# A nanobody against an ATP-binding protein from Tomitella

## The starting interface

The starting design was a nanobody (VHH) of 112 residues, set against a helical surface of an ATP-binding protein from Tomitella. The target sequence may represent just one domain of that protein. All structures and outcomes described here were computed, and none was measured in an experiment.

Target sequence: MYLATEPEVLDHRGPVSLTLDAASSQAPVARSVAETLAILYGFGLDEVADVKLAVDEACAQLERSVADIPSITMEMEVRRFVMSVSVSAELPDGTEVRETGFGWHVLHTLTDNAQVRVDESEPHNTARRWSITFTKSSGVTE

Starting nanobody: EVQLVESGGGLVQAGGSLRLSCVASGITSRMLYSAWYRQPPGNERDWVATIVRDSTYYADSVKGRFTVSRDNAKNTLYLQMNSLEPEDTATYYCWDGLERIWGQGTLVTVSS

The predicted pose of the binder on its target:
Amino acid sequence: MYLATEPEVLDHRGPVSLTLDAASSQAPVARSVAETLAILYGFGLDEVADVKLAVDEACAQLERSVADIPSITMEMEVRRFVMSVSVSAELPDGTEVRETGFGWHVLHTLTDNAQVRVDESEPHNTARRWSITFTKSSGVTE
Amino acid sequence: EVQLVESGGGLVQAGGSLRLSCVASGITSRMLYSAWYRQPPGNERDWVATIVRDSTYYADSVKGRFTVSRDNAKNTLYLQMNSLEPEDTATYYCWDGLERIWGQGTLVTVSS
Repeated sequence: MYLATEPEVLDHRGPVSLTLDAASSQAPVARSVAETLAILYGFGLDEVADVKLAVDEACAQLERSVADIPSITMEMEVRRFVMSVSVSAELPDGTEVRETGFGWHVLHTLTDNAQVRVDESEPHNTARRWSITFTKSSGVTE
Repeated sequence: EVQLVESGGGLVQAGGSLRLSCVASGITSRMLYSAWYRQPPGNERDWVATIVRDSTYYADSVKGRFTVSRDNAKNTLYLQMNSLEPEDTATYYCWDGLERIWGQGTLVTVSS
């Protein structure tokens, strides 16, 4: 009897990481890169639009949390036709990124799974890394 | 070029109804992520309602009275406004998230 190995490299792309310094007009760059990558990853028009808007909103959620955000990092990759996206920033102690409100509803509607994460390791400084992560499955490539 | 054009505003008595339309032209926007905002005289622009794919969301002040909907074949976003109150008086703006554009606005005046 033949046992096939798992096809782990099919449609594996990335990861790609983008860091945007200083707080002006950063979301438009992130959404443009996300749009380009989603197209290159083979996603259909509807999925590309969803990812683009989700990245836009994720950036806004982090920017809304502080007066001056020093930088935002976006990471994207695809495995087995599922795109994984992480948008993160180091935010000062006392900051909270909440999974509530209108913007969070948009993220939930546009993505398969969205959540906020924060590093639980004891901070050696006055900031912790907060991430908004989500996935998006391709309906076109299946 | 892409434009959003609102229509259907006007003067209406309290308790009345209006339906606003927002037509997208220029590009085949499906209006998948679109919203209505309003700006009362002398105030900031406030969110009213949003449609994201098949889901709709409403500000508390309009829940149960306003309905947002979309006709993809016509590239048109609608806002049905019922049980209008004088506090609903505002210029109403259509917004599209994919194109990040605003319409020019349509004035709604609700009189007693």

Residues are numbered sequentially along each chain, without an antibody numbering scheme. Many numbers occur in both chains, so it matters which partner is meant.

All three binding loops of the nanobody touched the target. In CDR1, Tyr33 lay against the target's Leu53 and Val106. In CDR2, Thr50 met the target's Phe102, Val52 rested on Thr109 and Leu110, Arg53 formed a salt bridge with Asp50, and Tyr57 leaned on His105 while hydrogen bonding to Thr109. In CDR3, Leu98 covered the target's Ala49 and Leu53 and made a backbone hydrogen bond to Arg31, while Arg100 paired with Asp56.

Each variant was made from the best design so far, called the reference, and was compared with it.

## The CDR2 contacts and position 98 of CDR3

Val52Asp, in CDR2, scored far below the starting design. Valine had rested against the target's Thr109 and Leu110, and with aspartate there the nanobody could not be placed reliably. A carboxylate pays heavily for leaving water unless it finds good polar partners, and this largely nonpolar patch probably could not repay that cost.

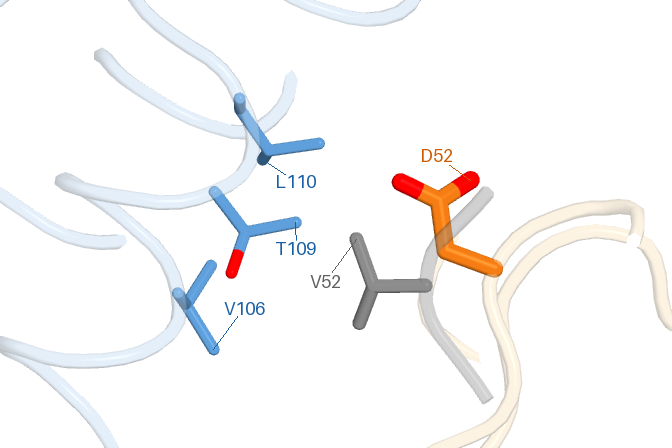
Val52Asp near the target's Val106, Thr109 and Leu110, with the old side chain in gray, the new one in orange and target residues in blue. Throughout, dashed lines are the polar contacts of just the one model drawn; some don't hold up in repeat predictions, and the text doesn't count them.

With Arg53Gln/Tyr57Asn, the modelled interaction became much weaker. Arginine had supplied the salt bridge to the target's Asp50, and tyrosine had engaged His105 and Thr109. No dependable binding pose emerged for the variant. Losing a charge pair and a broad aromatic surface together may have left CDR2 too little grip, though the two effects could not be separated.

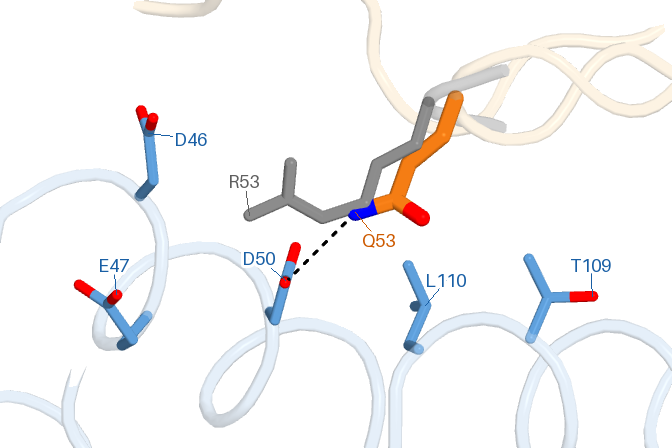
Arg53Gln with the target's Asp46, Glu47, Asp50, Thr109 and Leu110.

Arg53His/Leu98Phe fell far below the reference, and its placement was also uncertain. Histidine replaced the partner of the target's Asp50, while phenylalanine put a rigid ring where leucine had fitted against Ala49 and Leu53. Because two loops changed at once, this variant alone could not show which mutation was responsible.

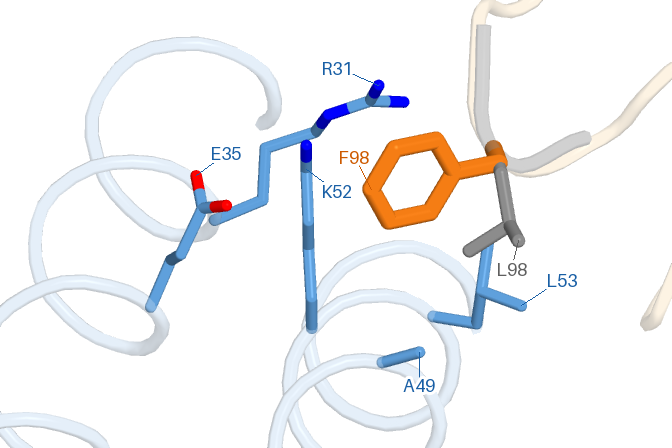
Leu98Phe beside the target's Arg31, Glu35, Ala49, Lys52 and Leu53.

Leu98Val on its own weakened the modelled interaction and left no trustworthy pose. Valine is hydrophobic like leucine, but it is a carbon shorter and branches next to the backbone. It may have lacked the reach to cover the target's Ala49 and Leu53, which suggested that shape mattered here as well as nonpolar character.

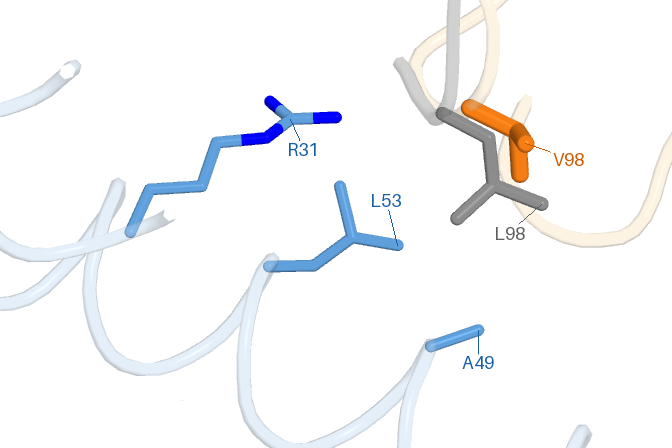
Leu98Val against the target's Arg31, Ala49 and Leu53.

Arg53His/Tyr57Trp scored above the starting design and became the reference. Histidine kept contact with the target's Asp50, using a hydrogen bond in place of the salt bridge, and the binder no longer held an arginine near the target's positively charged Lys136. Tryptophan gave up the hydrogen bond to Thr109 but spread across both Phe102 and His105. Wider aromatic contact and less repulsion were both plausible contributors. The result also showed that histidine could be accommodated at position 53, shifting suspicion for the earlier Arg53His/Leu98Phe loss toward the phenylalanine.

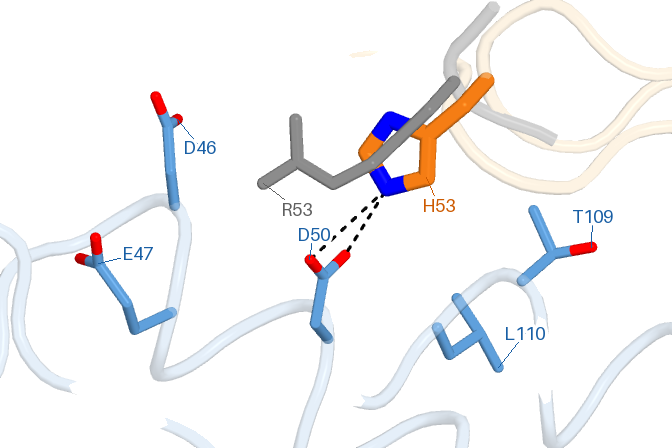
Arg53His among the target's Asp46, Glu47, Asp50, Thr109 and Leu110.

## CDR3 and the surface around the target's Arg31 and Asp56

Reversing a charge with Arg100Glu made the modelled interaction weaker. Arginine had formed a salt bridge with the target's Asp56 while lying against the like-charged Arg31. Glutamate inverted the arrangement, pairing with Arg31 but sitting close to Asp56. Either charge thus met both attraction and repulsion. The binder's Tyr33 also lost its contact with the target's Val106, which may have added to the cost.

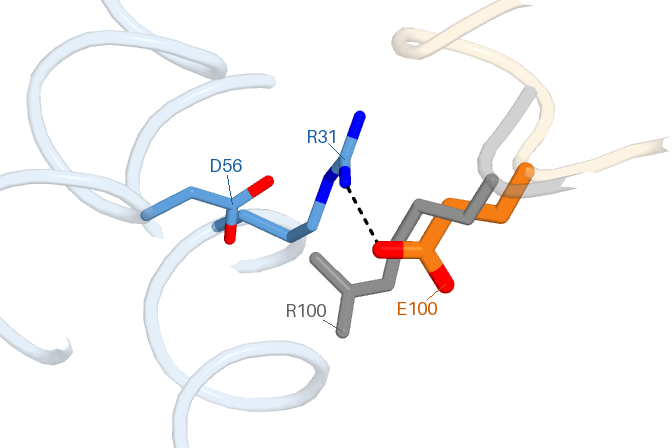
Arg100Glu with the target's Arg31 and Asp56.

Leu98Gly dropped far below the reference. Leucine had been nestled against the target's Ala49, Lys52 and Leu53, and without it no convincing pose was found. Glycine can still make backbone hydrogen bonds, so the likelier causes were the missing nonpolar side chain and a more flexible loop.

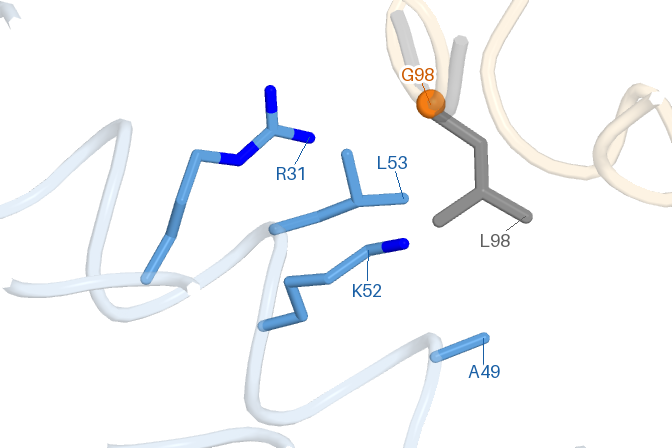
Leu98Gly beside the target's Arg31, Ala49, Lys52 and Leu53.

The modelled interaction grew stronger with Leu32Ile/Arg100Gln, and both mutations were carried forward. In CDR1, leucine had only grazed the target's Ala49, Asp50 and Leu53, whereas isoleucine settled against Leu53. In CDR3, glutamine stayed against the target's Arg31 and made a hydrogen bond to Asp56. A neutral amide can sit between opposite charges without repelling either, which seemed to suit this site. The tighter CDR1 contact could equally have supplied the gain, since neither mutation was tested alone.

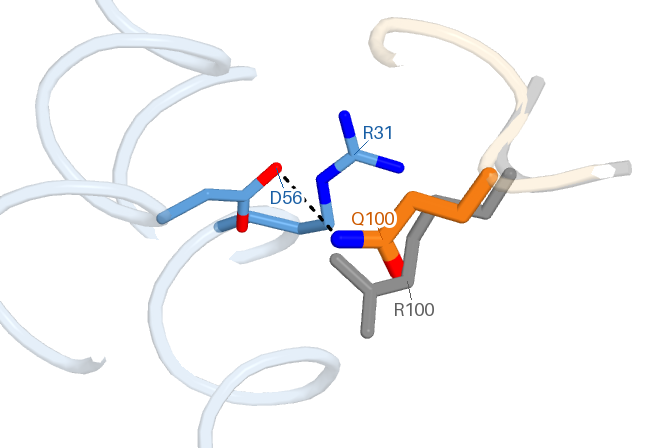
Arg100Gln next to the target's Arg31 and Asp56.

Leu98Val, made again on this new reference, scored far below it. This time there was a pose to inspect. Valine still touched the target's Leu53, but the contacts with Ala49 and Lys52 were gone, as was the backbone hydrogen bond to Arg31. The binder's Ile32 picked up Ala49, evidently without making good the loss. Side-chain fit at position 98 therefore seemed to help position the loop's backbone too.

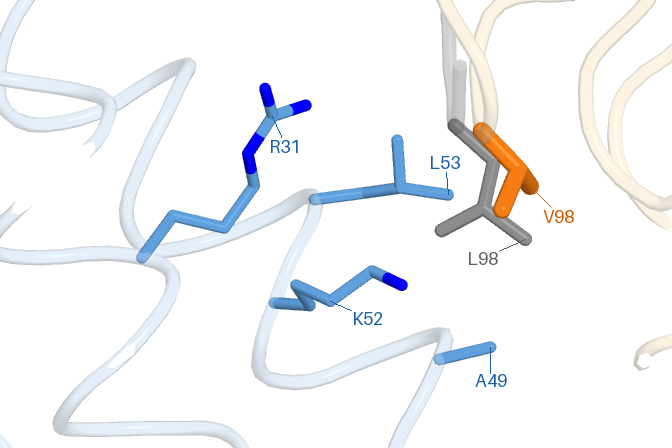
Leu98Val with the target's Arg31, Ala49, Lys52 and Leu53.

For Trp57Thr/Gln100Lys, the outcome was a weaker modelled interaction. Threonine only brushed the target's Phe102 and His105, which tryptophan had covered. Lysine made a salt bridge with Asp56 but brought positive charge back beside Arg31. Elsewhere, the binder's Val52 lost contact with the target's Val106, its Arg30 gained a salt bridge to Asp46, and its Ser55 gained a hydrogen bond to His105. These new polar contacts apparently did not offset the lost nonpolar contact, the renewed repulsion, or both.

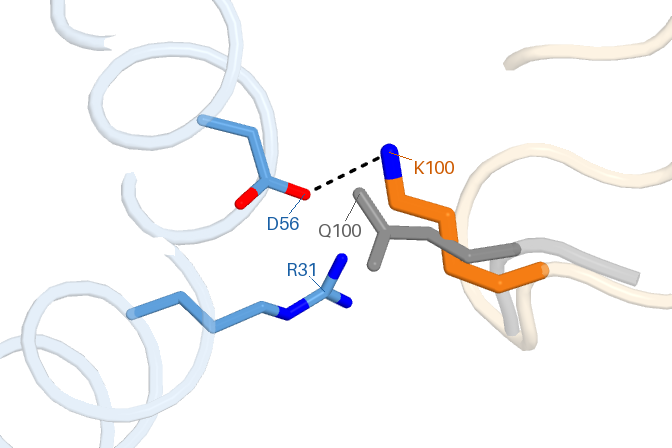
Gln100Lys near the target's Arg31 and Asp56.

## Positions 50 to 55 of CDR2, with Leu98

Ser55Ala left the modelled interaction essentially unchanged, and the reference kept its serine. Both side chains made only glancing contact with the target's Thr109, so the serine hydroxyl appeared to contribute little.

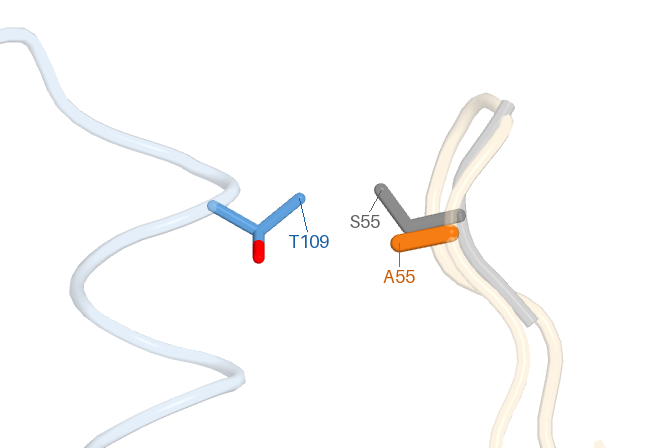
Ser55Ala beside the target's Thr109.

Thr50Asn/Leu98Val came out far below the reference, with no reliable placement on the target. Asparagine put a polar amide where threonine had touched the target's Phe102, which might have been unfavorable. However, Leu98Val alone had already caused a large loss on the same reference, so the variant said little about asparagine.

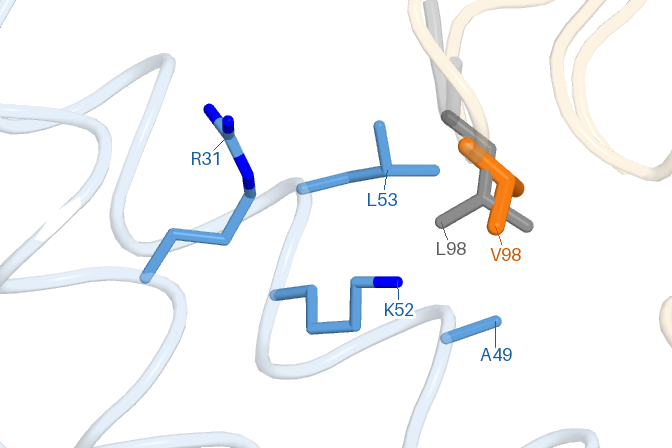
Leu98Val in the double variant, with the target's Arg31, Ala49, Lys52 and Leu53.

Ser55Gly/Leu98Phe greatly weakened the modelled interaction. Glycine lost serine's light touch on the target's Thr109. Phenylalanine still reached Ala49, Lys52 and Leu53, but the backbone hydrogen bond to Arg31 disappeared, and the binder's Val52 came away from the target's Val106. The larger ring may have displaced CDR3 while keeping the same neighbors. That reading fitted both variants containing Phe98, although added flexibility from glycine could not be excluded.

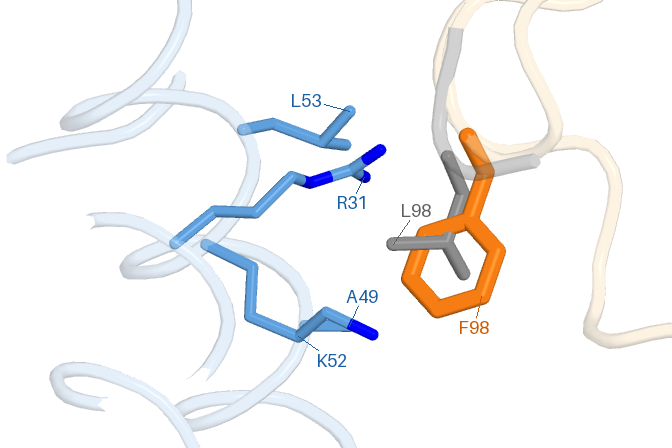
Leu98Phe against the target's Arg31, Ala49, Lys52 and Leu53.

His53Phe scored far below the reference and gave no well-defined pose. Histidine had both touched and hydrogen bonded to the target's Asp50. Phenylalanine is also a flat ring, but it has no nitrogen to donate that bond. It probably left the carboxylate against a nonpolar surface with no partner.

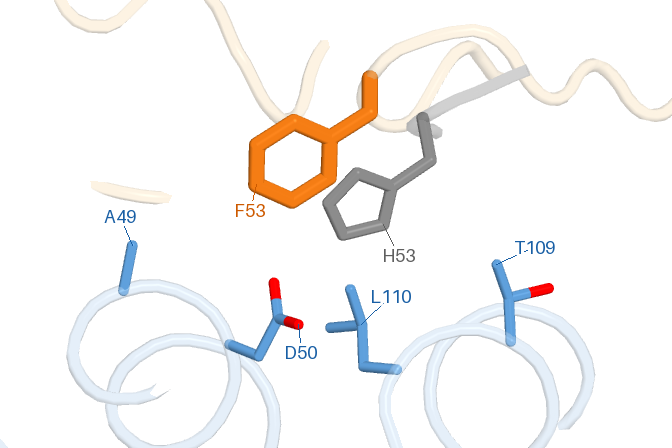
His53Phe near the target's Ala49, Asp50, Thr109 and Leu110.

## CDR1, Gly97 and the surface around the target's Phe102

Under Arg30Val/Gly97Asp, the modelled interaction was much weaker and the nanobody's position became uncertain. Arg30 had lightly touched the target's Asp46, and Gly97 had skimmed Arg31, Leu53 and Asp56. Valine removed a positive charge near an acidic residue, while aspartate added bulk and negative charge close to Asp56. Either could have hurt, and such faint original contacts did not by themselves explain so large a loss.

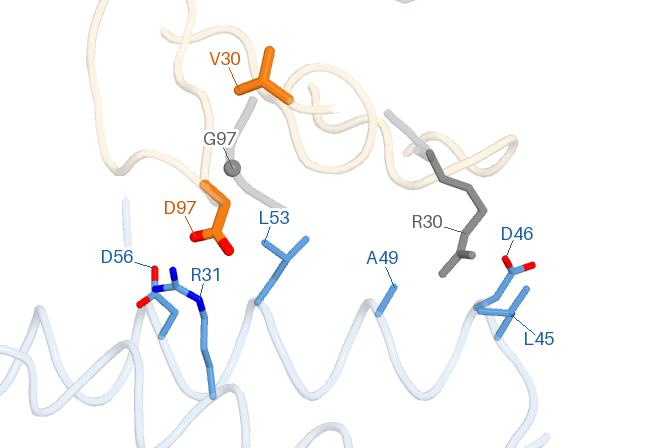
Gly97Asp and Arg30Val with the target's Arg31, Leu45, Asp46, Ala49, Leu53 and Asp56.

Ser29Tyr scored about level with the reference and was not retained. Neither serine nor tyrosine at this CDR1 position held a consistent contact with the target, so the added ring had nothing to work against. The binder's neighboring Arg30 gained a salt bridge to the target's Asp46, with no clear benefit.

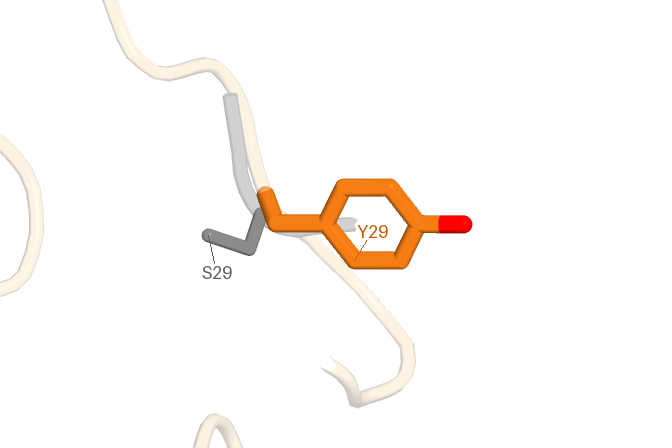
Ser29Tyr, with no target residue close enough to be drawn.

Thr50Ala strengthened the modelled interaction and became the reference. Alanine kept the contact with the target's Phe102, and the binder's Tyr33 now reached that ring as well. Trimming the threonine may have let the aromatic side chains approach each other, while removing a hydroxyl from a nonpolar setting. The gain came even though the binder's Gln100 lost its hydrogen bond to the target's Asp56.

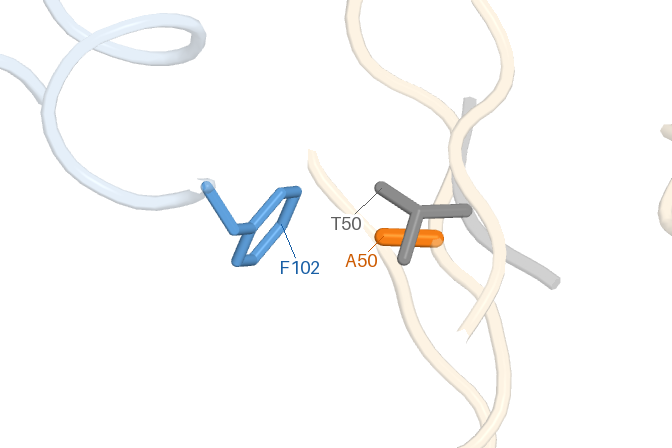
Thr50Ala against the target's Phe102.

## The assembled interface

The best design overall carried Leu32Ile/Thr50Ala/Arg53His/Tyr57Trp/Arg100Gln. It scored far above the starting nanobody, and its interface was predicted with confidence.

Final nanobody: EVQLVESGGGLVQAGGSLRLSCVASGITSRMIYSAWYRQPPGNERDWVAAIVHDSTWYADSVKGRFTVSRDNAKNTLYLQMNSLEPEDTATYYCWDGLEQIWGQGTLVTVSS

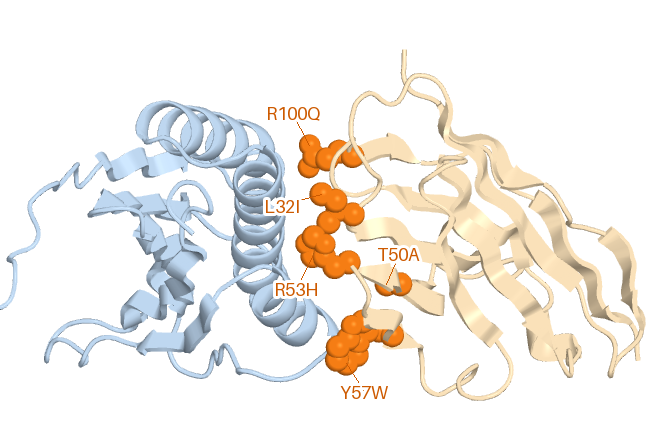
The whole final complex, with the target in pale blue, the binder in pale orange and the side chains that differ from the start as orange spheres.

The predictions favored a nonpolar and aromatic center. The target's Phe102 was met by the binder's Tyr33, Ala50, Trp57 and framework Trp47, with Trp57 also covering His105. A small side chain suited position 50, and a broad ring appeared to suit position 57. The binder's Val52 covered the target's Thr109 and Leu110, while Ile32 and Tyr33 lay against Leu53. At position 98 the predictions favored leucine, which fitted the target's Ala49 and Leu53 while its backbone bonded to Arg31, as did that of Gly97. Every variant with a smaller or larger residue at 98 scored lower.

Around that center, the predictions favored polar groups matched to their neighbors: a hydrogen-bond donor such as histidine at position 53 for the target's Asp50, and probably a neutral glutamine at 100 beside Arg31 and Asp56. The binder's Arg30 paired with the target's Asp46, although its value was never isolated, and positions 29 and 55 offered little with the residues tried. The changes to avoid, by these predictions, were an acid at 52 or 100, a purely nonpolar ring at 53, and any loss of leucine's fit at 98.